Student: The target is chorismate mutase from Chloroflexota, possibly just one domain of it, and the binder is a 75-residue minibinder.

Target sequence: MLMAVRGVRGATTVRANDGKAIFDATAELLRILTELNGLRADDIGYVWFTVTPDLDAAFPADAARVGLGWTDVPLICGREIPVPGALDMCVRVLIAWNTSKTQKEIRHAFLRGAKALRPAWAVDLPNDGRKGER

Starting binder: SDEADEEYVEYFIETIIENLKKGIIDEFQLDPNDPDIELFKKFAKKKAGEDPDLVFDEEKGIIRLNDEARRKLEQ

A model of the two together, with the target as the first chain:
């Protein structure tokens, strides 16, 4: 079986610059990516997060390590490039995944306000209309 | 603020405990170099004192279930 490193992308928006809000939104995103692809922590080489400058109350990597129990996965967080007019309150993720799948078979997930960034990768959630989606 | 930090740290510790009890993780190593390490230890000690299934090894900074509780998850 041929294995390759594939990139898995995701993004979501956070309702407030608050540690629990960042954690919960990031954990939600990672759980959806896990479900869509069948991720296992042992197959992940690393995870790279960025946050927009308005999100500094907690590290999104906490959601991976603590929320999903990815205690052996290398994690890094960075600040997103602050291009004027770009989407605010946004957490982005890139996962390096060891898999036999081709890159076009990878299921990316862009949630909530981040759907606008990549409409082809948008994933609708059951409660999108109830939480004042942006 | 210091109160917001305490609320987040408590949530962080509670999430670890939930994952331990679900069998998602076997133990959790607190980061000894975290600037807030003493606050994490404070809440870990508090939770271990309240729940007989929990063990906090303060010397190692490790939160886990006791052996009996862990065995029950494996059944």
């Amino acid at each position: 079986m041929l294995m390759a490193v594939r990139g898995v992308r995701g993004a979501t928006t956070v309702r407030a610059n608050d540690g629990k809000a960042i954690f919960d939104a990031t954990a939600e995103l990672l759980r959806i990516l896990t479900e869509l692809n069948g991720l296992r922590a042992d197959d992940i080489g690393y995870v790279w997060f960025t946050v927009t400058p308005d999100l500094d109350a907690a590290f999104p990597a906490d959601a991976a390590r603590v929320g999903l129990g990815w205690t052996d996965v290398p994690l890094i967080c960075g600040r997103e490039i602050p291009v004027p007019g770009a989407l605010d309150m946004c957490v982005r993720v890139l996962i390096a995944w060891n898999t036999s799948k081709t890159q076009k078979e990878i299921r990316h997930a862009f949630l909530r306000g981040a759907k606008a960034l990549r409409p082809a990768w948008a994933v609708d959630l059951p409660n999108d209309g109830r939480k004042g989606e942006r | 603020s210091d109160e917001a930090d305490e609320e987040y740290v408590e949530y962080f510790i509670e999430t670890i405990i939930e994952n331990l009890k679900k069998g998602i993780i076997d133990e959790f190593q607190l980061d000894p170099n975290d600037p807030d390490i003493e606050l994490f230890k404070k809440f870990a000690k508090k939770k271990a004192g309240e729940d007989p299934d929990l063990v906090f090894d303060e010397e190692k900074g490790i939160i886990r279930l006791n052996d009996e509780a862990r065995r029950k998850l494996e059944q």

Where does the binder sit?

Tutor: Against a site formed by the target's helical residues G19, K20, F23, D24, D62, R65 and V66 and nearby loops. The binder faces it with helix 1 and a stretch of loop. Every structure and outcome here is a prediction, untested by experiment. Each mutant is compared with the reference, meaning the best design so far.

Student: How would you characterise the effect of the binder edits Y11Q and I24M?

Tutor: Unfavourable: predicted binding suffers badly. In the reference, Y11 on helix 1 lies against target K20, F23 and D24 and hydrogen-bonds to D24, while the binder's loop residue I24 only grazes target L68 and G69. The mutant has no reliable placement, and the two edits cannot be separated.

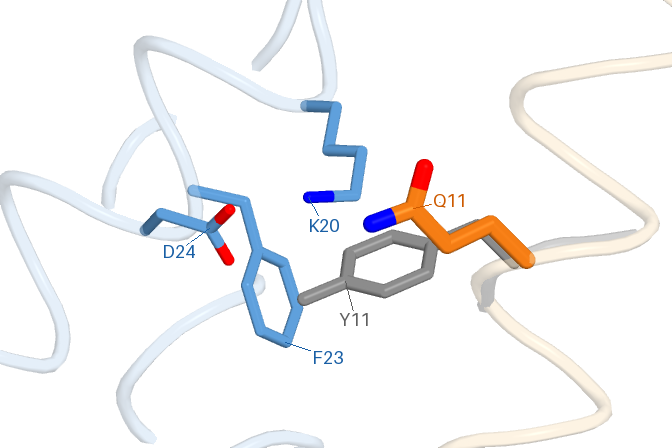
Y11Q is laid onto the reference pose, with the old side chain gray, the new one orange, and target K20, F23 and D24 blue. These views use one predicted model apiece and draw its polar contacts as dashes; only those that persist from model to model count as bonds in the text.

Student: Is I25Y worth making?

Tutor: Probably, yes: a large gain in binding is predicted. Isoleucine in this loop position rests on target G69. Tyrosine keeps that contact and adds a hydrogen bond to the backbone of target V66, which plausibly anchors the loop. This mutant becomes the reference.

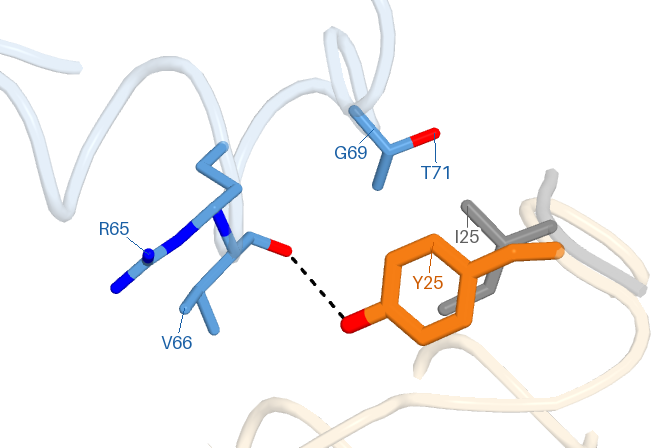
I25Y is shown with target R65, V66, G69 and T71.

Student: Up, down or flat: what does Y25F do to binding?

Tutor: Down, in the prediction. Phenylalanine still meets target G69, but it lacks the hydroxyl that bonds to the V66 backbone. That is the only difference between these side chains, so the bond appears to matter. Y25 stays.

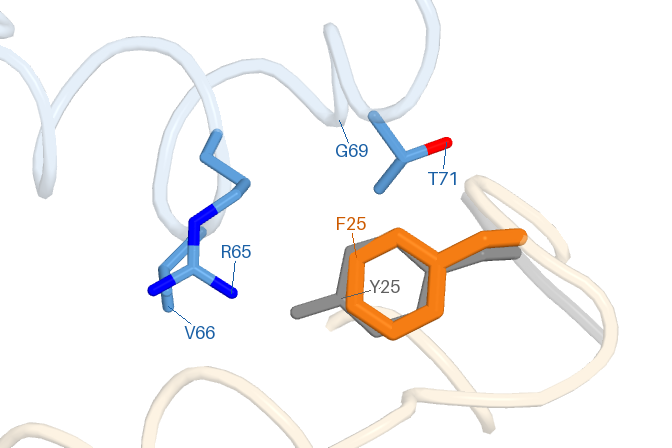
Y25F is shown with target R65, V66, G69 and T71.

Student: What is the effect of Y11V?

Tutor: Unfavourable: modelled binding drops steeply, and no convincing bound arrangement emerges. Valine is probably too short to cover target K20 and F23 as the ring does, and its branched shape suits a helix poorly.

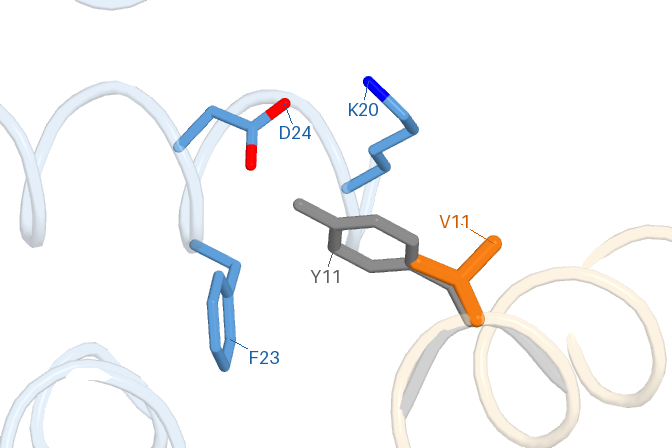
Y11V is overlaid on the reference pose beside target K20, F23 and D24.

Student: Would Y11A be worthwhile?

Tutor: Probably not; binding is predicted to fall sharply, again without a dependable pose. Alanine is comfortable in helices, so the likelier problem for both small residues is the missing contact with target K20, F23 and D24.

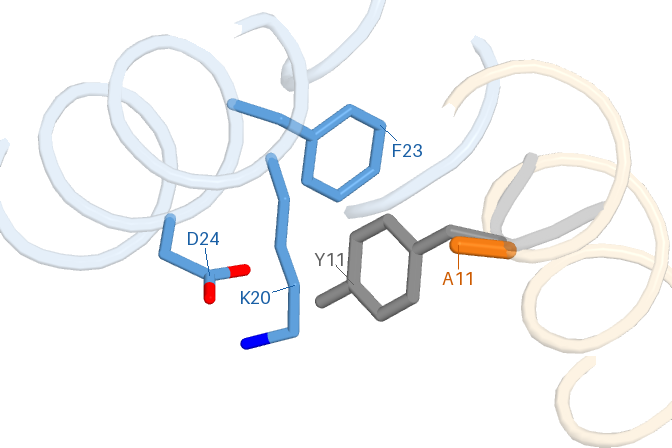
Y11A is overlaid on the reference pose beside target K20, F23 and D24.

Student: Up, down or flat for Y8N with F28Y?

Tutor: Far down, by prediction. Y8 on helix 1 nestles among target G19, K20, F23 and A58 and hydrogen-bonds to D62, while the binder's loop residue F28 leans on target R65 and V66. The mutant cannot be placed reliably, and either edit could be responsible.

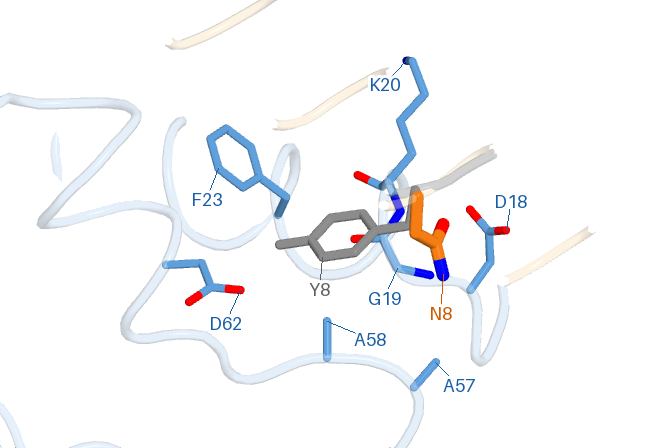
Y8N is laid onto the reference pose near target G19, K20, F23, A58 and D62.

Student: How would you describe Y11D with I24S?

Tutor: Unfavourable: computed binding suffers greatly, and the pose is uncertain. Aspartate removes the ring and would bring a negative charge near target D24, which may repel it. Serine's share, at a position that only brushes the target, is unknown.

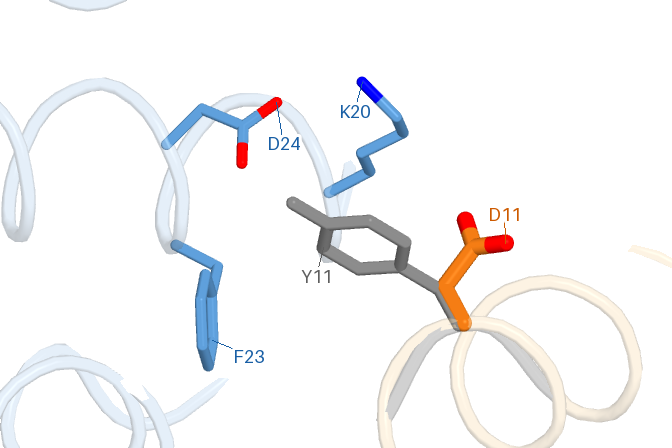
Y11D is laid onto the reference pose near target K20, F23 and D24.

Student: I'm thinking about Y8V alone. Worth it?

Tutor: Probably not; a large loss of binding is predicted, with no trustworthy pose. Valine cannot hydrogen-bond to target D62 and presumably fills little of the space between G19, F23 and A58. This single edit shows that position 8 matters by itself.

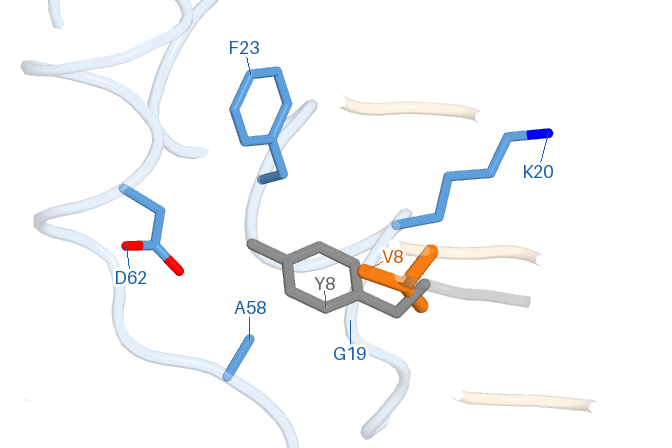
Y8V is shown with target G19, K20, F23, A58 and D62.

Student: Does binding go up, down or stay flat with F12L and T15L?

Tutor: About flat, as modelled. On helix 1, position 12 trades target D62 and V66 for F23, while position 15 keeps touching F23 and V66. Elsewhere, binder Y11 stops packing against target D24, and binder N19 loses its hydrogen bond to the target's G67 backbone. Gains and losses may cancel, and the reference stands.

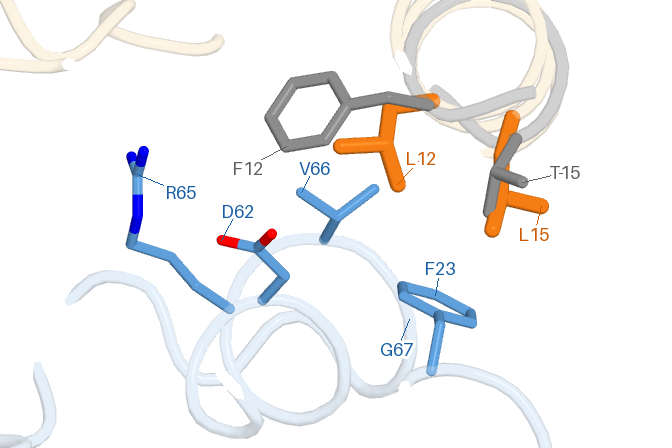
F12L and T15L are shown with target F23, D62, V66 and G67.

Student: Can you characterise I24Y?

Tutor: Unfavourable: binding is expected to suffer heavily, and the binder finds no clear seat. The isoleucine only skims target L68 and G69, so its contacts don't explain so large an effect. A bulky ring may be hard to accommodate in this loop.

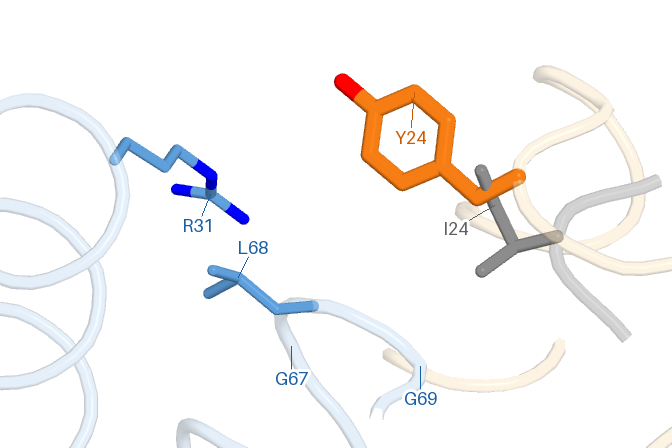
I24Y is shown with target R31, G67, L68 and G69.

Student: Is there a case for F12L with F28K?

Tutor: Probably not; predicted binding falls a long way, leaving no reliable pose. Lysine would replace the ring lying on target R65 and V66 with a positive charge beside that arginine. Since F12L is tolerated alongside T15L, F28K is the likelier cause, though it isn't isolated.

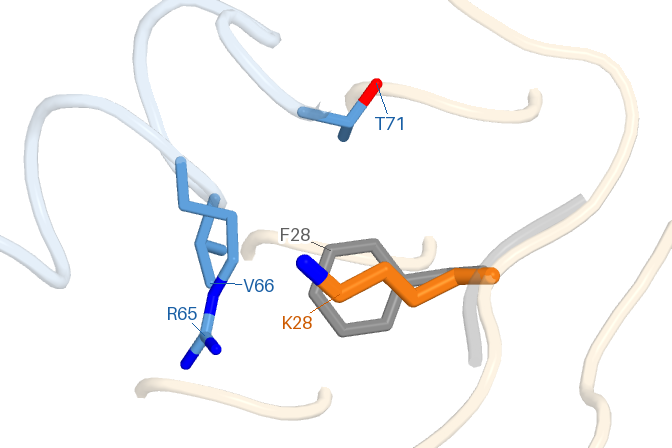
F28K is overlaid on the reference pose beside target R65, V66 and T71.

Student: N19S with F28W: up, down or flat?

Tutor: Sharply down, in the prediction, with the placement unresolved. Binder N19 on helix 1 hydrogen-bonds to the backbone of target V66 and G67. Serine may be too short for that, or tryptophan too large for the place beside target R65 and V66.

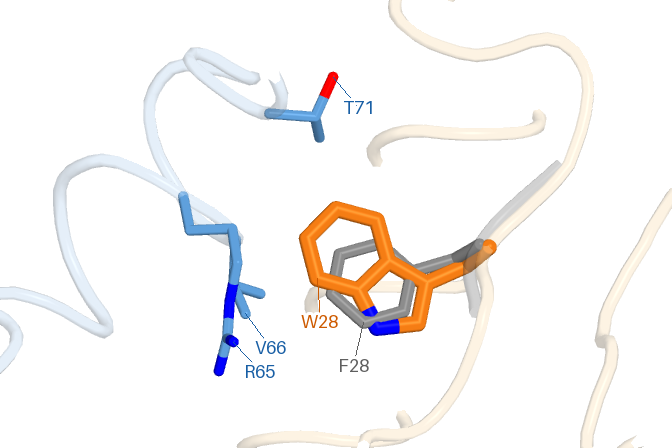
F28W is overlaid on the reference pose beside target R65, V66 and T71.

Student: What effect do Y8Q and F12E have together?

Tutor: An unfavourable one: modelled binding is far weaker, and no pose is convincing. Both rings next to target D62 disappear, and glutamate would put a negative charge by that aspartate and the nonpolar V66. Either change might be enough.

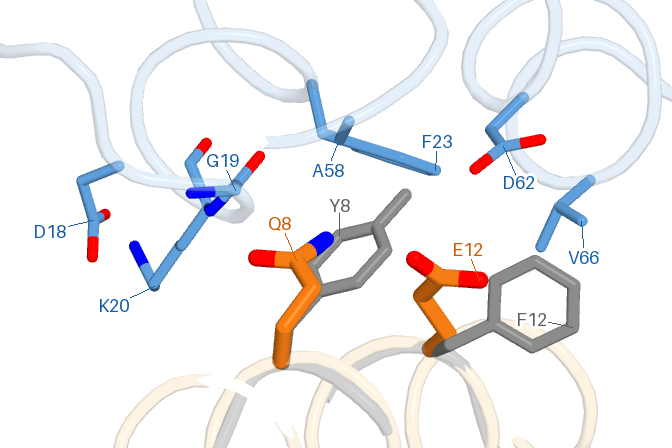
Y8Q and F12E are laid onto the reference pose near target K20, F23, A58, D62 and V66.

Student: Is I16S worth a try?

Tutor: Probably not; binding is predicted to drop steeply. I16 on helix 1 sits against target V66, whereas serine hardly reaches it, and the binder shifts position. This hydrophobic contact seems to help hold the helix in place.

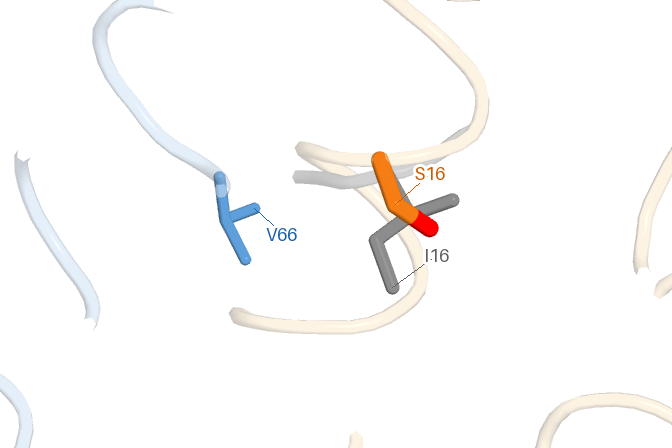
I16S is shown with target V66.

Student: Up, down or flat for D5Q with Y11F?

Tutor: Up, by prediction. Position 5 on helix 1 makes no lasting target contact before or after. F11 still lies on target K20 and F23 but gives up D24, hydrogen bond included. That suggests the ring is what counts at position 11, though the contacts don't explain the gain and neither edit can take the credit alone. Both enter the reference.

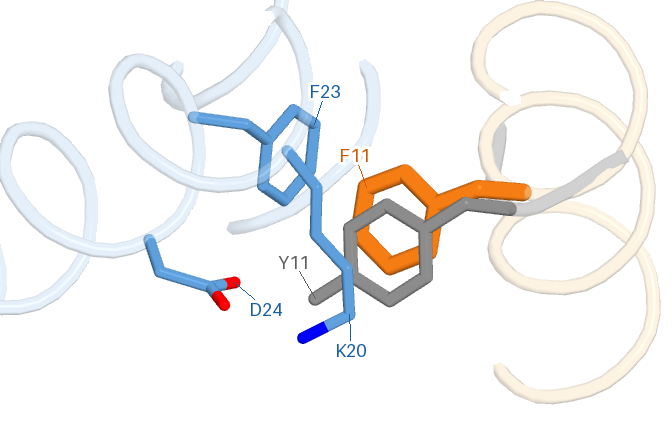
Y11F is shown with target K20, F23 and D24.

Student: How would you characterise Y8S?

Tutor: Unfavourable: expected binding suffers severely, with no settled pose. Serine has a hydroxyl, but probably cannot carry it as far as target D62, and it offers little to replace the ring against G19, K20, F23 and A58.

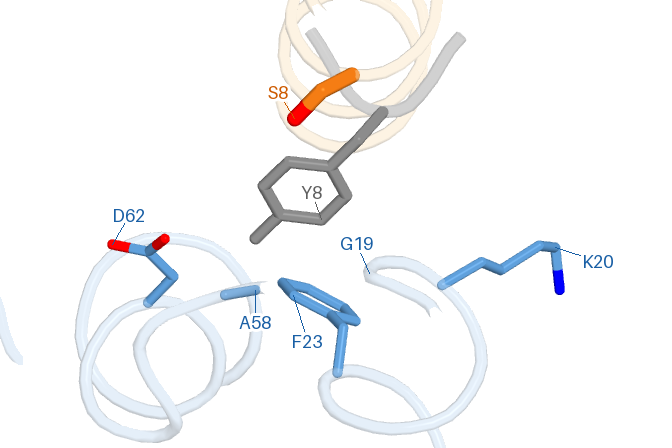
Y8S is shown with target G19, K20, F23, A58 and D62.

Student: Would F11H with F12Y be worth it?

Tutor: Probably not; binding is predicted to fall. H11 keeps target K20 and F23 and restores a hydrogen bond to D24, and Y12 still touches target D62 and V66, but binder Y8 loses contact with target K20. More polar rings may suit this patch less well, and the restored bond doesn't make up the difference.

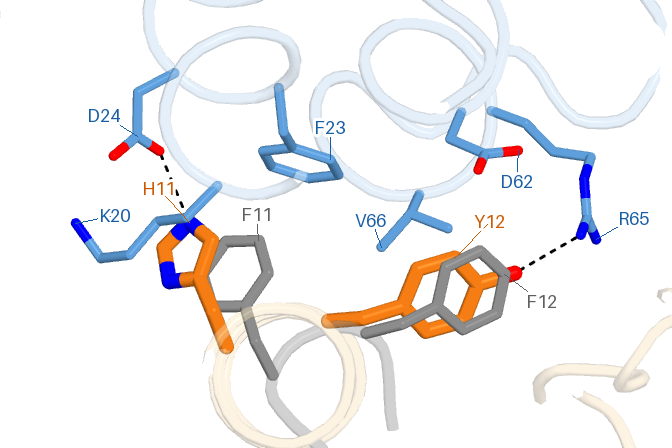
F11H and F12Y are shown with target K20, F23, D24, D62 and V66.

Student: Which way does binding go with F12L and D36R: up, down or flat?

Tutor: Up, as computed. L12 retains target D62 and V66 and adds F23. In a binder loop, D36 has no stable target contact, but R36 lies against target F59 and forms a salt bridge with D62. Binder P35 now meets F59 too, and binder Y8 gains packing against D62. The complementary charge is an appealing explanation, but D36R isn't seen alone. Both edits join the reference.

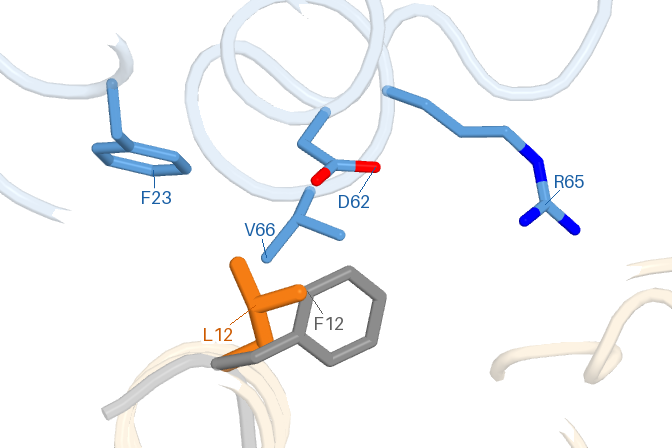
F12L is shown with target F23, D62, R65 and V66.

Student: What is the effect of Y8K with L12W?

Tutor: Unfavourable: predicted binding suffers greatly, and the mutant has no dependable placement. Lysine could in principle pair with target D62, but it sacrifices the tyrosine ring, while tryptophan may crowd the space by target F23, D62 and V66. Neither edit is kept.

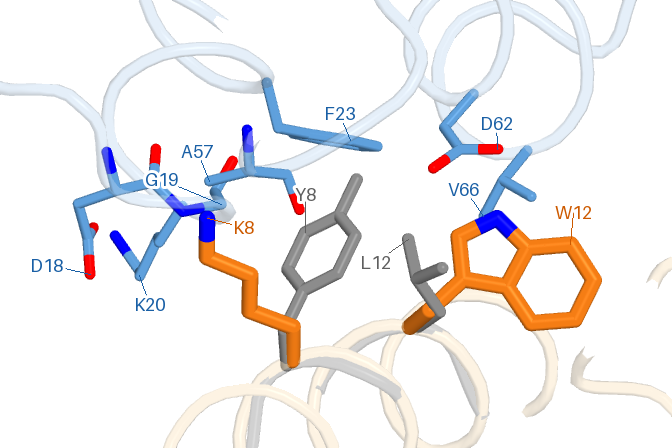
Y8K and L12W are laid onto the reference pose near target G19, K20, F23, D62 and V66.

Student: Which design comes out best overall?

Tutor: The one carrying D5Q, Y11F, F12L, I25Y and D36R. Its predicted binding is far better than the starting binder's, and its interface is modelled with confidence.

Final binder: SDEAQEEYVEFLIETIIENLKKGIYDEFQLDPNDPRIELFKKFAKKKAGEDPDLVFDEEKGIIRLNDEARRKLEQ

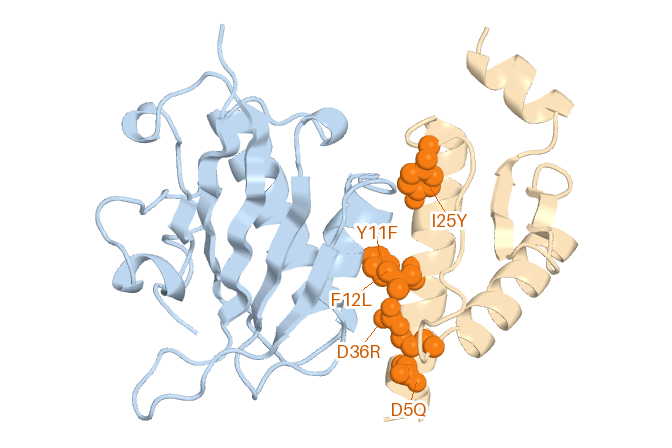
The whole final complex has the target in pale blue and the binder in pale orange, with side chains that differ from the start as orange spheres.

Student: So what does this target want from a binder?

Tutor: Around target K20 and F23, the predictions favour aromatic rings on helix 1: tyrosine at binder position 8, which also hydrogen-bonds to target D62, and phenylalanine or tyrosine at 11. Around target V66, they favour a largely hydrophobic cover from binder L12, T15, I16 and F28, with N19 and Y25 hydrogen-bonding to the target's backbone. The best design also has a backbone hydrogen bond from binder Q29 to target R65, binder P35 and R36 against target F59, and R36 paired with target D62.

The predictions argue against small or non-aromatic residues at binder positions 8 and 11, serine at 16, tyrosine at 24 and losing the hydroxyl at 25. Replacing N19 or F28, or putting glutamate or tryptophan at 12, also looks risky, though that evidence comes only from paired edits.